The target is TrbM, a protein from Gammaproteobacteria, and the binder is a 126-residue nanobody.

Target sequence, possibly one domain of the protein: MKKTLLSTAFLCITASVSVPAQADNACKVVICLFGKMTGTSGGAGCHSAEKQFFSLNAFKKREHFNPAKTFALRQAFLGECIEADPATVSQVLSQFGRIRG

Starting nanobody: QVQLVESGGGLVQAGDSLRLSCAASGRSISTDNMGWFRQALGKEREFVAVIIARGGRTYYTDSVKGRFTISRDNAKNTVYLQMNSLKPEDTAVYYCARLNLFKSPGYDPGDELVYWGQGTQVTVSS

Computed backbone of the complex, before any changes:
Amino acid sequence: MKKTLLSTAFLCITASVSVPAQADNACKVVICLFGKMTGTSGGAGCHSAEKQFFSLNAFKKREHFNPAKTFALRQAFLGECIEADPATVSQVLSQFGRIRG
Amino acid sequence: QVQLVESGGGLVQAGDSLRLSCAASGRSISTDNMGWFRQALGKEREFVAVIIARGGRTYYTDSVKGRFTISRDNAKNTVYLQMNSLKPEDTAVYYCARLNLFKSPGYDPGDELVYWGQGTQVTVSS
């Protein structure tokens, strides 16, 4: 009855933990950076979302900032918002994707 | 193009509720992404709530989550913001907006990123 231990489904329950919370964070970041890009501040409610995005920084060897890898990290993060329009995400990344946070 | 007219603002006391309406004309907004933004005196405009056409998912700024609800009625071509448990810090001009930041049918590359309404004043006294 070793299959019964696997069928305890606690792994399935933990695996069923929805990714929507993580996707919701990415979509909120898209909303907030869209506001920043258009000159419409997101206010205090966007501070943590902006901080999360700009905290994604990549470095070359020995602490040299790497804009290309930083862009890739931020692109992957925003890509978790599957509802976001690709052209909008591209515009946000072109403006903010390579900036050292 | 789309014309957005907000209504339902006014002077209320802390703890009260208000329902804002955003009536759209010139085009159907049933497949549009819509939002509410607000601007308090001396502050920058801030995001309040967004409703995405696909799936009807909603997003809220942290200070209003649990108190405000965005919804839409496609038959009336209208978006609503139900504001409960109002606080003096909710005092602002509230703007309805059509947002071009999420996927929607009929993407138009020449469209502006945001189409703004005229705004409606909400004042919450203590």

The site combines a hydrophobic helical face (target Cys27, Ile31 and Phe34) with loops around target Thr40 and Glu83. Numbering is sequential along each chain and follows no antibody scheme. All structures and outcomes here are predicted rather than measured, and real binding may differ.

Step 1. Our model estimates that Ile52→Thr/Glu112→Pro boosts binding over the starting design. In CDR2, Ile52 rests against target Glu83, which the smaller, polar threonine only grazes. Position 112, in CDR3, has no lasting contact in either form. Elsewhere, binder Leu101 gains target Val30 and Ile31, and binder Val114 gains target Thr38. CDR3 may be settling closer to the helix, though neither mutation can be credited alone. This variant becomes the baseline.

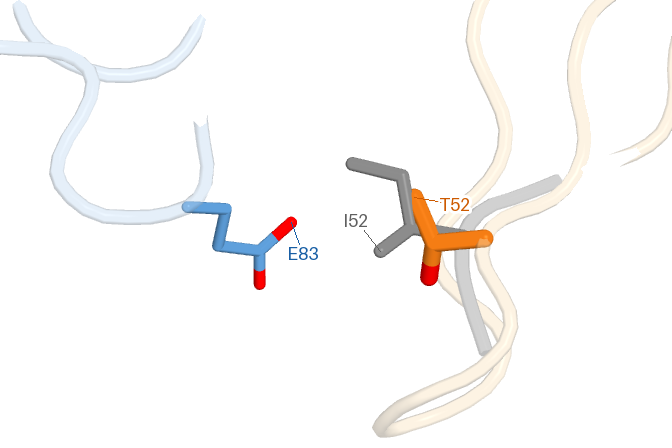
Ile52→Thr beside target Glu83, with the old side chain gray, the new one orange and the target blue. Only one of the repeated predictions is pictured each time, with dashes for its possible hydrogen bonds; only those that persist from model to model count as bonds in the text.

Step 2. Once Lys103→Thr/Tyr107→Glu/Val114→His is introduced into CDR3, the nanobody is predicted to bind far more weakly. The model cannot place it reliably, so only the old contacts offer clues. Lys103 hydrogen-bonds to the backbone of target Ile82 and Glu83 and lies along target Glu83, Ala84 and Pro86. Val114 covers target Phe34 and Thr38, while Tyr107 has no steady partner. Threonine may lack lysine's reach, and histidine may fit poorly where valine sits. The baseline stays.

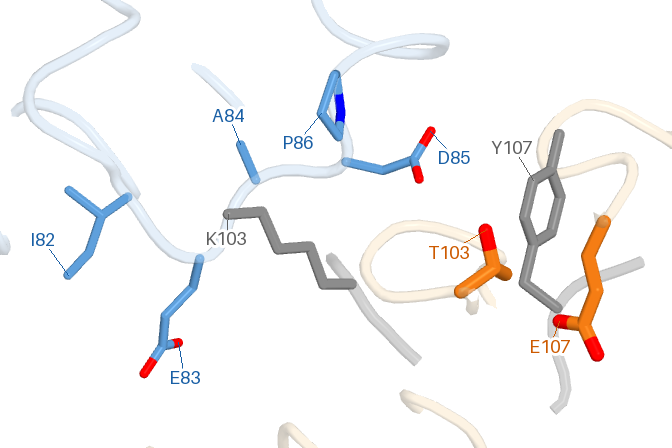
Lys103→Thr and Tyr107→Glu overlaid on the earlier pose, with target Ile82 through Pro86.

Step 3. Within CDR2, the Tyr59→Gln change sharply decreases predicted affinity. The tyrosine lies against target Cys27 and Ile31, and with glutamine no dependable binding arrangement emerges. This single mutation suggests that the hydrophobic patch needs a broad ring, which a flexible amide cannot replace. Tyr59 is kept.

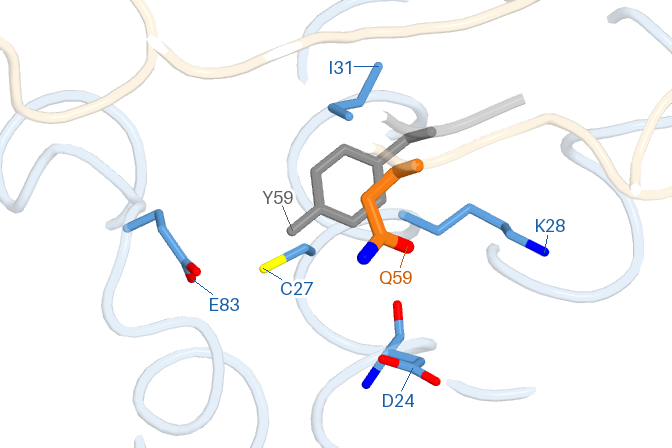
Tyr59→Gln with target Asp24, Cys27, Lys28, Ile31 and Glu83.

Step 4. Should the binder carry Arg57→Trp/Phe102→Ser/Lys103→Asn, its affinity is expected to fall steeply. In the baseline, Arg57 of CDR2 forms a salt bridge with target Glu83, and Phe102 of CDR3 nestles among target Cys27, Ile31, Cys81, Glu83 and Ala84. The variant gives up that charge, that ring and the long Lys103 side chain, and its position on the target becomes uncertain. Any of these losses could be responsible, and all three mutations are dropped.

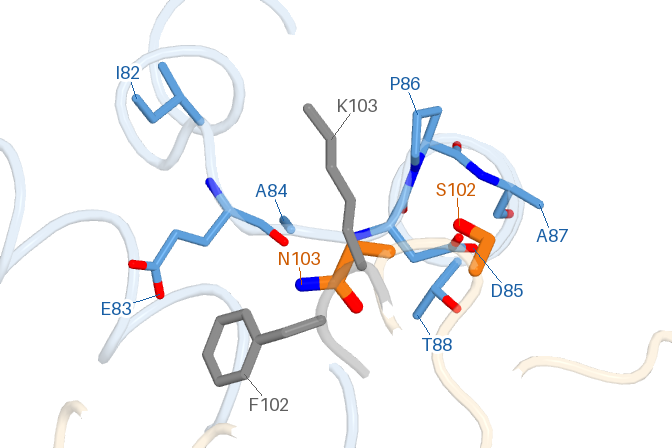
Phe102→Ser and Lys103→Asn overlaid on the earlier pose, with target Ile82 through Thr88.

Step 5. Benchmarked against the baseline, the Thr52→Ala/Leu99→Tyr variant ranks lower for predicted binding. Alanine loses the faint touch on target Glu83, while Tyr99 in CDR3 meets target Phe34 as leucine does. Binder Tyr59 gains target Asp24 and binder Leu101 gains target Thr88, but binder Leu113 and Val114 both leave target Thr38. The bulkier tyrosine may displace its neighbors, though its effect is not isolated. The baseline holds.

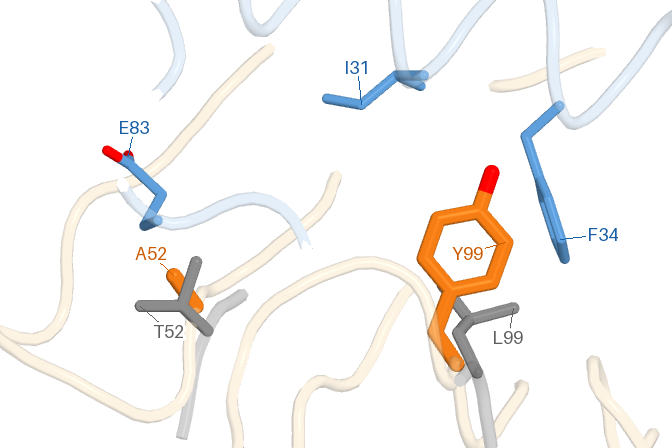
Leu99→Tyr and Thr52→Ala with target Ile31, Phe34 and Glu83.

Step 6. Here is how Leu101→Ile comes out: it binds better in the model. This CDR3 residue keeps its backbone hydrogen bond with target Asp85 and its packing against target Ile31 and Phe34, but lets go of target Val30. Binder Tyr59 picks up target Asp24, and binder Val114 loses target Thr38. The contacts do not clearly explain the gain; perhaps the β-branched side chain steadies the extended backbone. Ile101 joins the baseline.

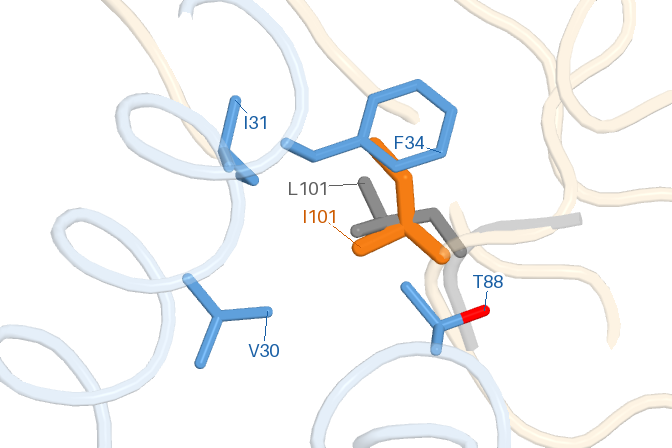
Leu101→Ile with target Val30, Ile31, Phe34 and Thr88.

Step 7. Our model estimates that Asp111→Pro diminishes binding. Neither residue at this CDR3 position holds onto the target. Even so, binder Tyr59 loses target Asp24 and binder Leu113 loses target Thr38, while binder Phe37 gains target Thr40. Proline removes a charge and a backbone hydrogen-bond donor and restricts the chain, so it may distort the loop. Asp111 stays.

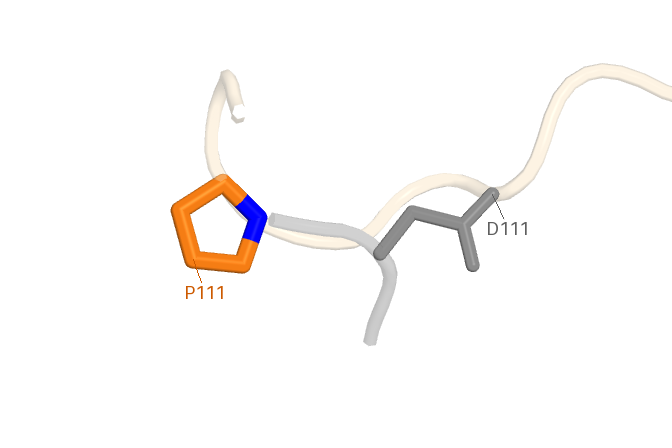
Asp111→Pro, with the old binder overlaid on the new pose and no target residue near enough to draw.

Step 8. With Asn100→Gln/Ser104→Arg/Pro105→Asp introduced into CDR3, the nanobody becomes a tighter binder in the prediction. Gln100 preserves the backbone hydrogen bond to target Thr88, and positions 104 and 105 have no steady partner before or after. The new contacts lie elsewhere: binder Glu44 hydrogen-bonds to the backbone of target Gly43, and binder Val114 regains target Thr38. An indirect effect on loop shape is plausible. All three mutations enter the baseline together.

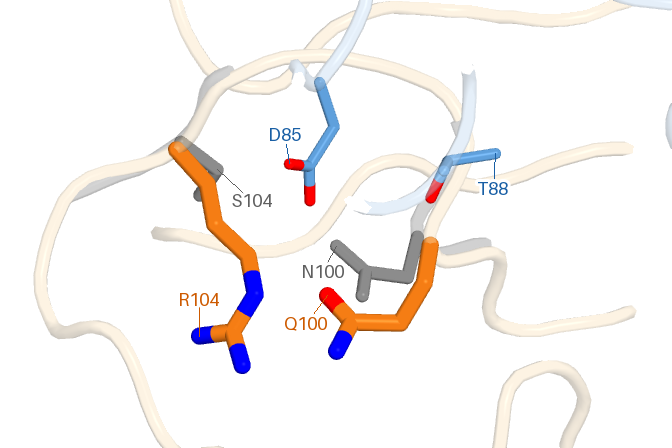
Asn100→Gln and Ser104→Arg with target Asp85 and Thr88.

Step 9. Within CDR3, the Gln100→Asn/Tyr107→Val/Asp111→Pro change greatly decreases computed affinity. Position 100 still bonds to target Thr88, and the other two remain without lasting contacts. However, binder Glu44, Tyr59 and Ile101 lose target Gly43, Asp24 and Ile31, respectively. Such scattered losses suggest a shift in how the nanobody sits. The baseline is unchanged.

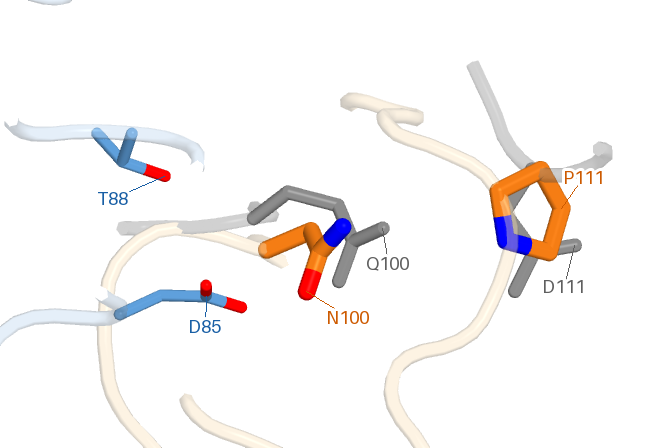
Gln100→Asn and Asp111→Pro with target Asp85 and Thr88.

Step 10. Should the binder carry just Gln100→Asn/Tyr107→Val, its affinity is expected to fall. The bond to target Thr88 survives and Val107 finds no partner, but Phe47 in the binder's framework slips off target Cys46. The decline is milder than in step 9, which suggests that Pro111 adds to the cost there. The pair is not kept.

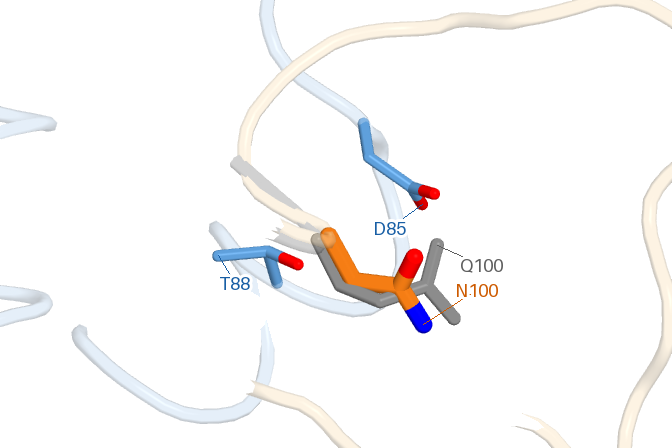
Gln100→Asn with target Asp85 and Thr88.

Step 11. Compared with the baseline, Thr58→Ile/Asp111→Pro ranks far lower for modelled binding. Position 58 lies in CDR2 between Arg57 and Tyr59, and like position 111 it has no steady target contact in either form. Binder Arg57 gains a salt bridge to target Asp24, but binder Tyr59 leaves that residue, and binder Phe47 loses target Cys32 and Cys46. The new charge pair apparently cannot offset the lost packing. The baseline stands.

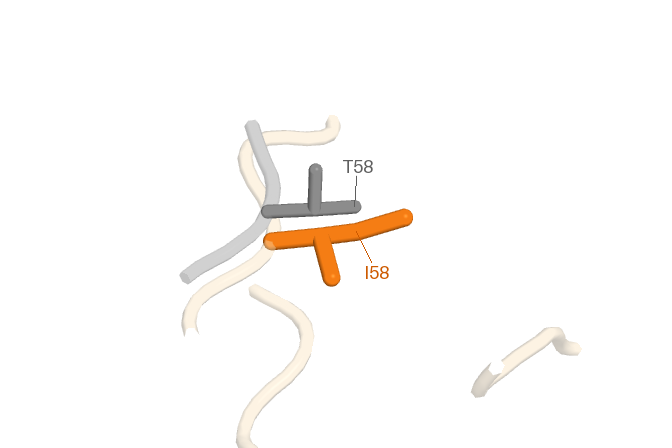
Thr58→Ile, with no target residue near enough to draw.

Step 12. As for Asp108→Pro/Asp111→Pro, it is predicted to bind worse. In CDR3, Pro108 brushes target Asp85 where the aspartate has no steady contact, and position 111 still has none. Binder Ile101 reaches target Thr88, binder Pro109 meets target Pro86, and binder Arg45 gains a backbone hydrogen bond with target Ser41. Against this, binder Glu44 loses target Gly43 and binder Phe47 loses target Cys32 and Cys46. These framework losses may outweigh the gains, and both mutations are set aside.

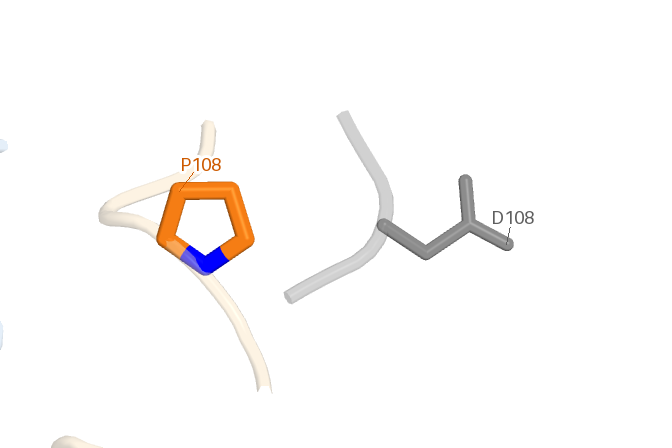
Asp108→Pro, with the old binder overlaid on the new pose and no target residue near enough to draw.

Step 13. The model estimates that Gln100→Asn/Tyr107→Val/Asp108→Pro weakens binding. Asn100 retains the bond to target Thr88, positions 107 and 108 engage nothing steadily, and binder Glu44 loses its bond to target Gly43. The result resembles step 10, so Pro108 offers no evident rescue. The baseline remains.

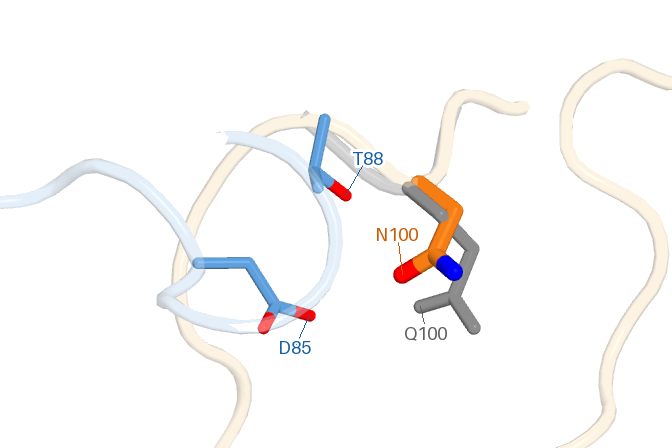
Gln100→Asn beside target Asp85 and Thr88.

Step 14. Once Tyr107→Val/Asp111→Pro is introduced, the nanobody is expected to be a much weaker binder. Neither position has a lasting target contact before or after. Binder Phe47 loses target Cys32 and binder Leu113 loses target Thr38, while binder Phe37 gains target Thr40. These shifts hardly explain so large a drop; the tyrosine ring may support CDR3 from within. Neither mutation is carried forward.

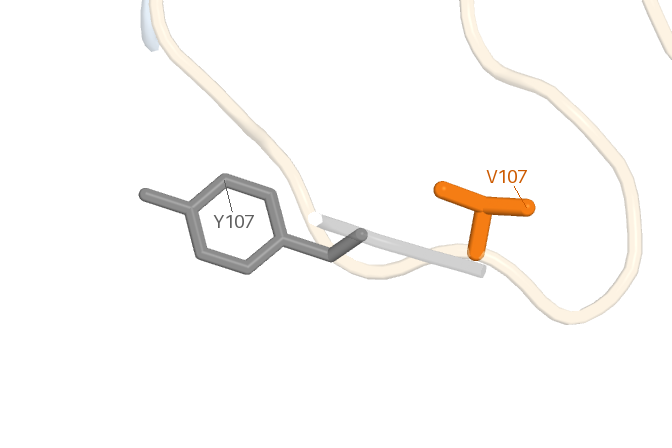
Tyr107→Val, with no target residue near enough to draw.

Step 15. Within CDR2, the Arg54→Leu/Arg57→Tyr change strongly decreases predicted affinity. Arg54 skims target Glu83, while Arg57 forms the salt bridge to it and leans on target Val19. With both replaced by neutral residues, the model finds no convincing complex. Positive charge near target Glu83 probably matters, consistent with step 4, though neither step isolates Arg57. Both arginines stay.

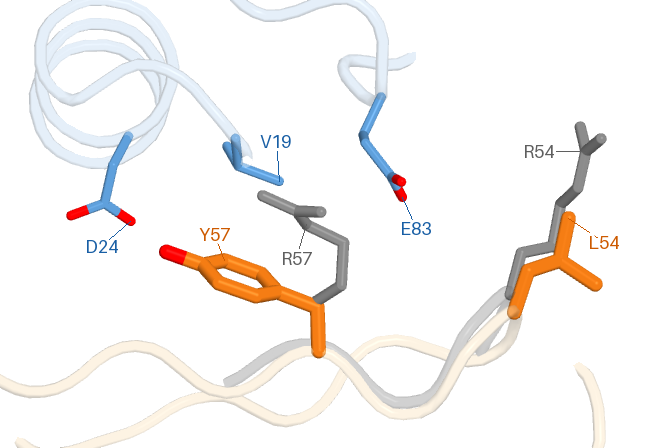
Arg57→Tyr and Arg54→Leu overlaid on the earlier pose, with target Val19, Asp24 and Glu83.

Step 16. Should the current baseline carry Asp111→Pro alone, its affinity is predicted to fall. Position 111 again has no steady partner. Binder Arg57 gains a salt bridge to target Asp24, but binder Glu44, Phe47 and Tyr59 lose target Gly43, Cys32 and Asp24, respectively. The drop is smaller than in steps 11 and 14, implying that Ile58 and Val107 each add a penalty alongside this proline. The mutation is dropped.

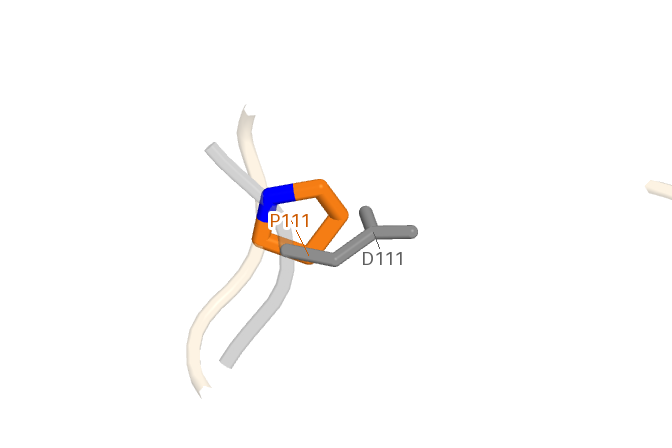
Asp111→Pro, with no target residue near enough to draw.

The best design is the baseline from step 8, carrying Ile52→Thr/Asn100→Gln/Leu101→Ile/Ser104→Arg/Pro105→Asp/Glu112→Pro. It is predicted to bind far better than the start, with moderate confidence in the modelled interface.

Final sequence: QVQLVESGGGLVQAGDSLRLSCAASGRSISTDNMGWFRQALGKEREFVAVITARGGRTYYTDSVKGRFTISRDNAKNTVYLQMNSLKPEDTAVYYCARLQIFKRDGYDPGDPLVYWGQGTQVTVSS

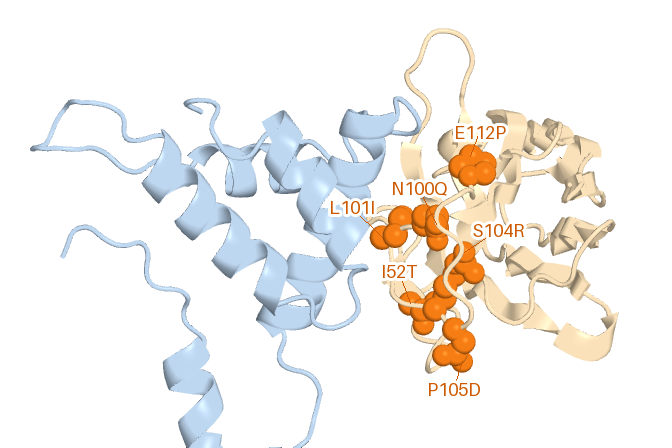
The final complex, with the target pale blue, the binder pale orange and the side chains that differ from the start as orange spheres.

The predictions favor a binder that covers target Cys27, Ile31 and Phe34 with hydrophobic side chains: aromatics at binder positions 47, 59 and 102, isoleucine over leucine at 101, and aliphatic residues at 50, 113 and 114. Around that core, they favor binder Arg57 pairing with target Glu83, backbone hydrogen bonds from binder positions 100, 101 and 103, and a long side chain such as lysine at 103. The binder's framework contributes too, with Glu44, Arg45 and Trp116 along the target's Thr40 loop.

The predictions disfavor trading binder Tyr59 for glutamine, and combinations that strip out the CDR2 arginines or Phe102 and Lys103. They also disfavor proline at 111 and, alongside it, isoleucine at 58 or valine at 107, so binder residues without steady target contacts still deserve care.